# Nanobody design against the H15 domain of histone H1.0-A

The starting design is a 123-residue nanobody modelled against the end of one helix, the following loop and the N-terminus of its target, the H15 domain of Xenopus laevis histone H1.0-A.

Target: DHPKYSDMILDAVQAEKSRSGSSRQSIQKYIKNNYTVGENADSQIKLSIKRLVTSGTLKQTKGVGASGSFRLAK

Starting design: DVQLVESGGGLVQPGGSLRLSCVASGFTLYYYPMGWVRQAPGKGLEWVSDIRAGDRTDYADSVKGRFAISRDNAKNTLYLQMNRLKPEDTAVYYCARHSIGGLLTLEERIQIAGQGTQVTVSS

All structures and binding changes here are computed predictions, with no measurement behind them. Numbering is sequential along each chain and follows no antibody scheme.

Binder Y30, Y31, Y32 and P33 cover a patch formed by target H2, P3, N34, Y35 and T36. Binder R52, A53 and I100 surround target N34, and binder R56 reaches target N33. Backbone-to-backbone hydrogen bonds join binder Y31 to target T36 and binder A53 to target N34. All mutations are in the binder.

## 1. Y30H/P33W

Y30H/P33W is predicted to bind worse than the start, which remains the current lead. Binder Y30 originally rests on target T36, and P33 on target N34 and Y35. Tryptophan may be too large for the proline's place, but the mutant has no reliable pose and neither mutation is tested alone.

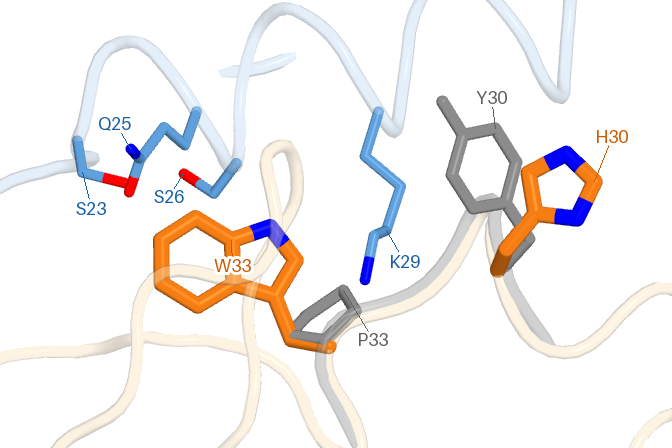
P33W and Y30H with target S23, Q25, S26 and K29, the old binder laid onto the new pose (old side chains gray, new ones orange, target residues blue). Throughout, dashed lines are the polar contacts of just the one model drawn; the description keeps to bonds found in a majority of the models.

## 2. Y30L/S99V

With Y30L/S99V, computed binding goes down, and both mutations are dropped. They remove a ring lying against target T36 and a small hydroxyl side chain that only grazes target D11 and Y30. The new pose is too uncertain to show which matters.

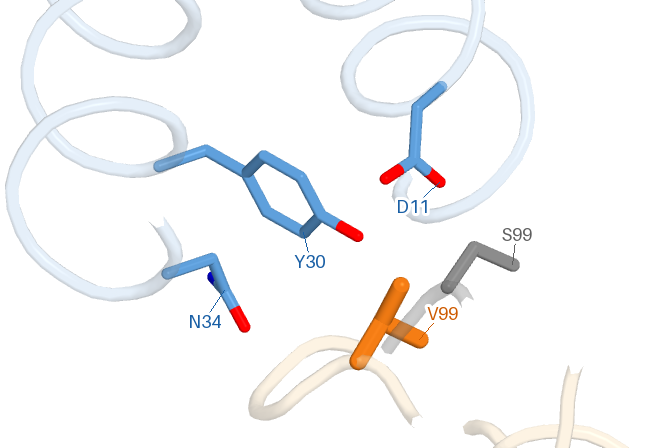
S99V with target D11, Y30 and N34.

## 3. Y31K/S99K

Y31K/S99K leaves predicted affinity about the same, so the start stays in place. One lysine replaces the ring covering target H2, P3 and T36, and the other replaces a serine near acidic target D11. A charge attraction might offset lost packing, but without a dependable pose this is conjecture.

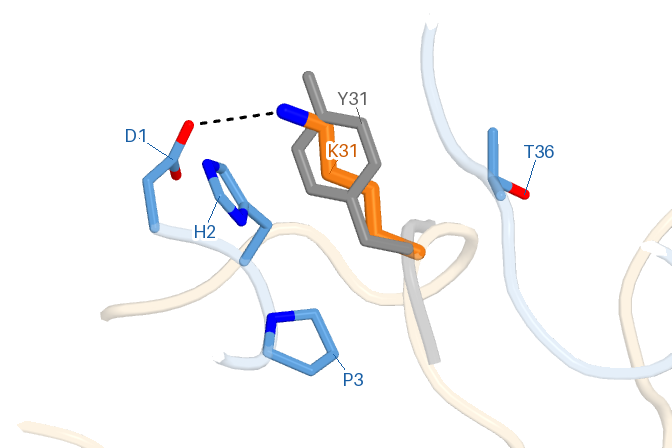
Y31K with target D1, H2, P3 and T36.

## 4. R56K/I100M

Predicted affinity increases greatly with R56K/I100M, which becomes the current lead. M100 keeps isoleucine's backbone hydrogen bond to target Y30 and its packing on target N34, and now also lies against that tyrosine. Binder S99 gains a hydrogen bond to the same tyrosine, and A53 settles against target N34. K56 gives up arginine's contacts with target N33.

Flexible, sulfur-containing methionine often fits well against aromatic rings, making it a plausible cause, although the two mutations are not separated.

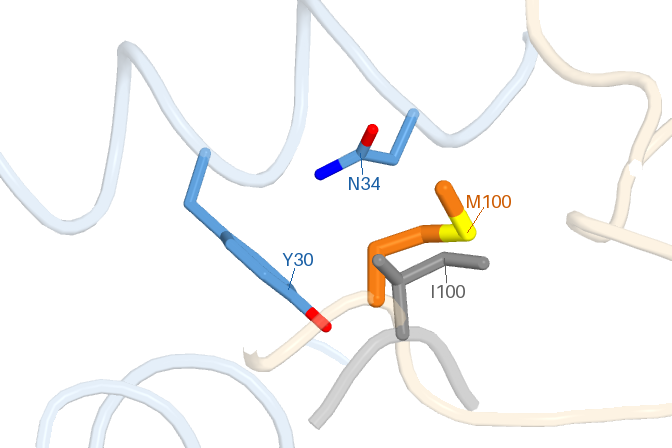
I100M with target Y30 and N34.

## 5. Y30K/M100G

Y30K/M100G lowers computed binding and is set aside. K30 loses hold of target T36. G100 makes backbone hydrogen bonds to target D11 and Y35 but has no side chain to cover target Y30 and N34. The pose shifts: binder Y32 gains target D7, while Y31 loses its packing on target H2 and P3 and its backbone bond to T36. The new contacts apparently cannot replace the old.

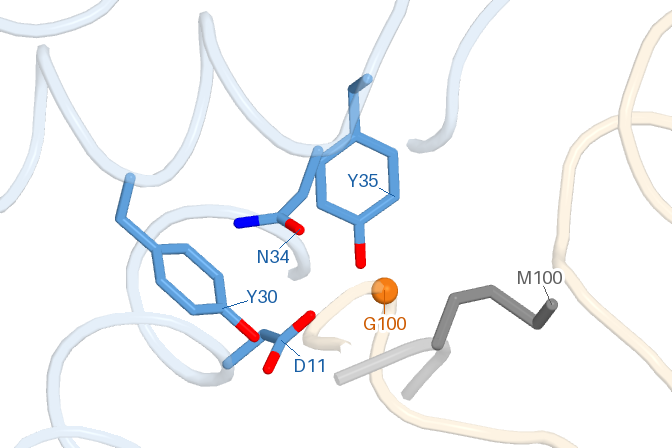
M100G with target D11, Y30, N34 and Y35, the old binder laid onto the new pose.

## 6. Q111K

Q111K is predicted to bind slightly better and is carried forward. Glutamine brushes target D11 and Y35, while lysine brushes target D11 and Q14. Neither makes a firm contact, so the small gain may come from placing positive charge near the aspartate.

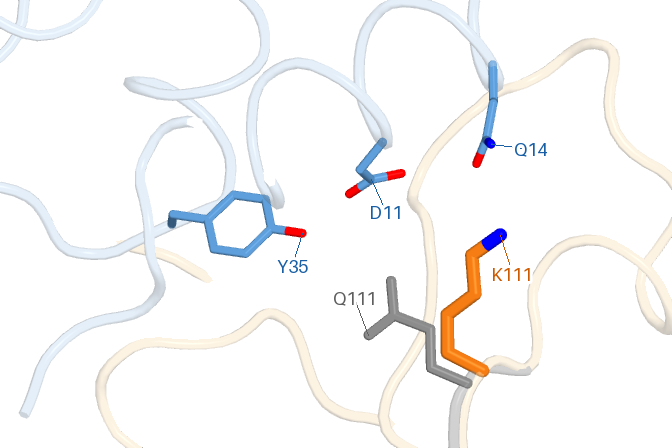
Q111K with target D11, Q14 and Y35.

## 7. Y31S/L104M

Computed binding goes down slightly with Y31S/L104M, leaving the current lead unchanged. S31 loses tyrosine's packing on target D1, H2, P3 and T36, but keeps the backbone bond to T36 and adds a hydrogen bond to the backbone of D1. Where L104 touches target A15 and K17, methionine touches only A15. Either loss of packing could account for the dip.

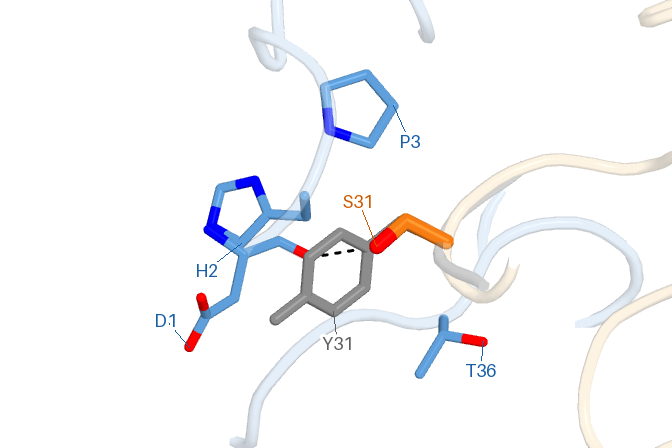
Y31S with target D1, H2, P3 and T36.

## 8. Y31N

Y31N is predicted to bind far worse and is discarded. Asparagine retains the contacts with target P3 and T36 but no longer covers D1 and H2. Binder P33 also comes off target N34, while binder T28 gains a hydrogen bond to target D1.

A broad aromatic ring seems to suit the target's N-terminus. Serine's bond to that segment may have softened the loss in design 7, though the second mutation there clouds the comparison.

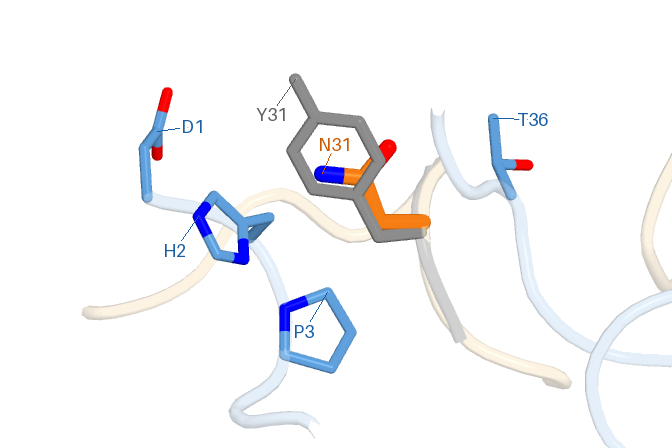
Y31N with target D1, H2, P3 and T36.

## 9. L104H

With L104H, predicted affinity decreases sharply, so leucine stays. Histidine preserves packing on target A15 and K17 and adds hydrogen bonds to the backbone of target Q14 and A15. Elsewhere, binder R52 loses its packing on target N34, A53 loses its backbone bond to that residue, and target D1 trades contact with binder Y31 for a bond to T28. Satisfying the rigid imidazole ring may pull the binder away from more valuable contacts.

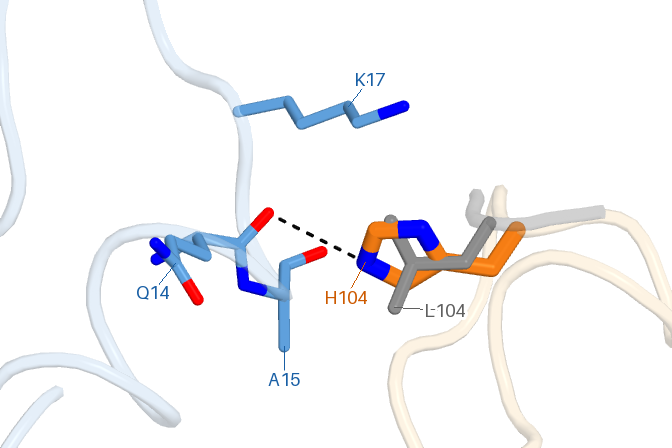
L104H with target Q14, A15 and K17.

## 10. G54K/L106V

G54K/L106V raises computed binding and becomes the current lead. Neither position holds a lasting contact with the target, before or after. Binder K111 gains a hydrogen bond to target Q14, which suggests an indirect effect, but the contacts do not reveal which mutation helps or how.

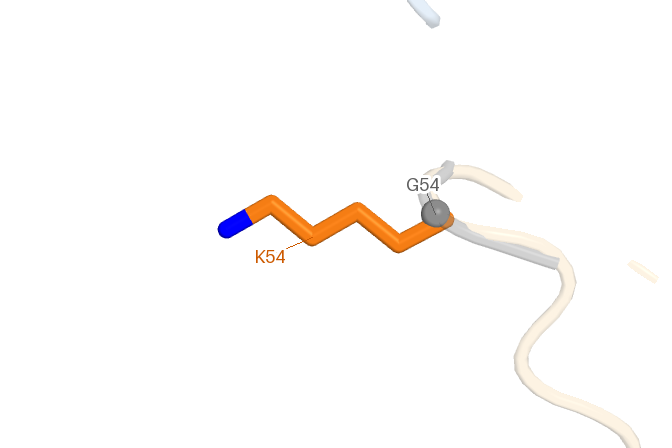
G54K, with no target residue near enough to be drawn.

## 11. A53W/L103D

Computed binding falls steeply for A53W/L103D, and neither mutation is kept. In the current lead, A53 tucks against target N34 and Y35 and bonds to the N34 backbone, while L103 lies along target K17. The mutant cannot be placed with confidence. Tryptophan may crowd the close backbone approach, or aspartate, despite its complementary charge, may forfeit leucine's nonpolar contact with the lysine.

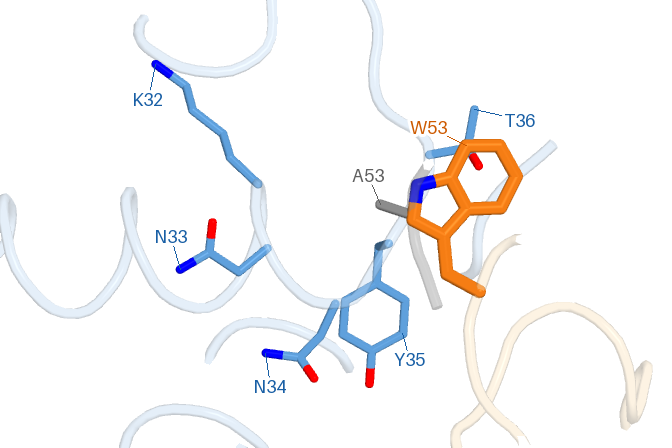
A53W with target K32, N33, N34, Y35 and T36.

## 12. Y30L/G102P

Y30L/G102P is predicted to bind about as well as the current lead and is not adopted. L30 keeps the backbone hydrogen bond to target T36 but loses tyrosine's packing there. Position 102 stays clear of the target as glycine or proline. Unless proline is compensating, the ring of binder Y30 appears dispensable.

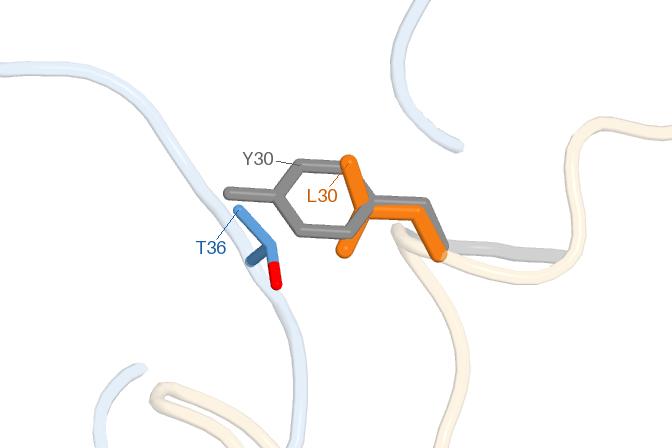
Y30L with target T36.

## 13. L104Q

Predicted affinity increases slightly with L104Q, which joins the current lead. Glutamine stays against target A15 but releases target K17, which gains a hydrogen bond to the backbone of binder L103. A flexible polar side chain may suit this edge by letting the lysine reach the loop, without the disturbance seen with histidine.

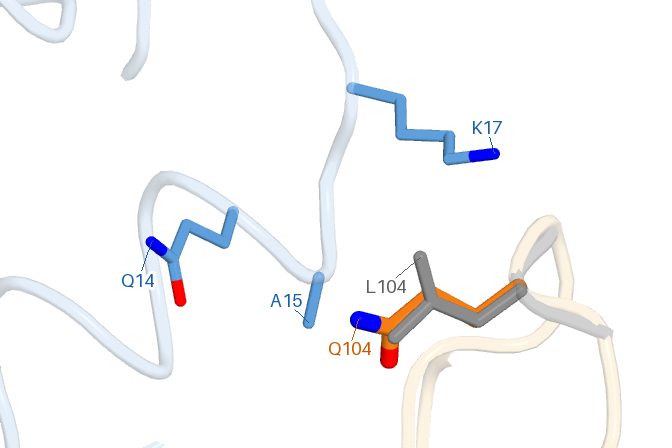
L104Q with target Q14, A15 and K17.

## 14. M100Y/Q104L

M100Y/Q104L is predicted to bind worse, so the current lead stands. Y100 keeps the backbone bond to target Y30 and the contact with target N34, but lacks methionine's packing against the target tyrosine. L104 regains target K17, and binder K111 trades its bond to target Q14 for packing on target D11. Since Q104L undoes only a slight gain, M100Y probably adds a cost of its own.

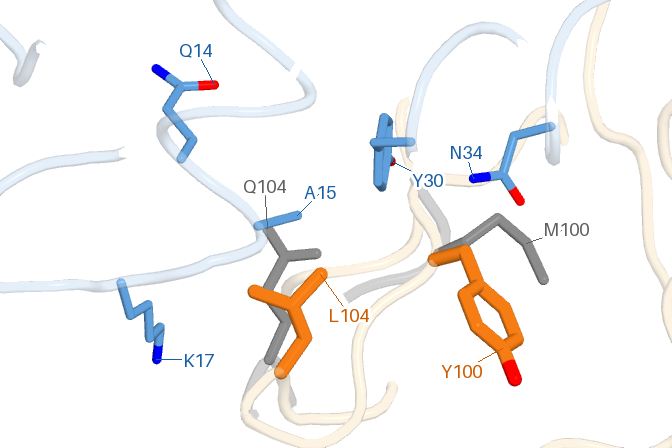
M100Y and Q104L with target Q14, A15, K17, Y30 and N34.

## 15. P33H

P33H sends computed binding far down and is rejected. Proline nestles against target N34 and Y35, whereas the histidine variant has no trustworthy pose. Together with design 1, this suggests that the site needs proline's compact shape or its backbone constraint.

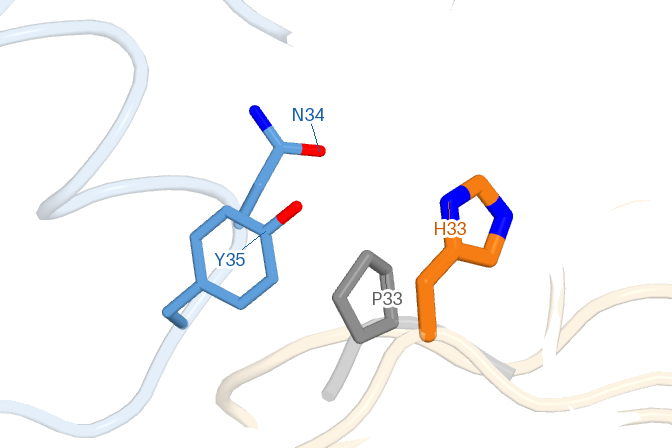
P33H with target N34 and Y35.

## The best design and what the target favors

Design 13 is the best overall, carrying G54K/R56K/I100M/L104Q/L106V/Q111K. It is predicted to bind far better than the start, with a confidently modelled interface.

Final design: DVQLVESGGGLVQPGGSLRLSCVASGFTLYYYPMGWVRQAPGKGLEWVSDIRAKDKTDYADSVKGRFAISRDNAKNTLYLQMNRLKPEDTAVYYCARHSMGGLQTVEERIKIAGQGTQVTVSS

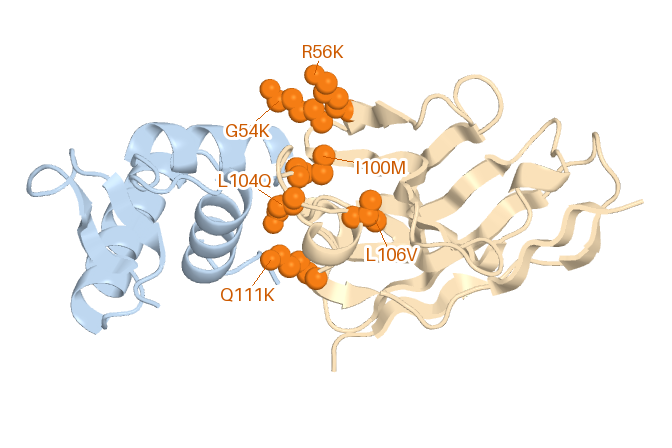
The whole final complex, with the target pale blue, the binder pale orange and side chains that differ from the start as orange spheres.

The predictions favor a binder that encloses target N34, Y35 and T36 and preserves the backbone hydrogen bonds from binder positions 30, 31 and 53. They favor tyrosine at binder 31 to cover the target's N-terminus, proline at 33, probably a small residue at 53, and methionine at 100 against target Y30 and N34. Binder Y32 and R52 add packing but are never varied, and position 30 appears to tolerate leucine.

At the edge, the favored arrangement has binder L103 and a salt bridge from E108 holding target K17, glutamine at 104 against target A15, and lysine at 111 bonding to target Q14. The predictions argue against bulky rings at binder 33 and possibly 53, asparagine at 31, histidine at 104, and probably glycine or tyrosine at 100. They also disfavor new hydrogen bonds that come at the expense of the contacts around target N34 and T36.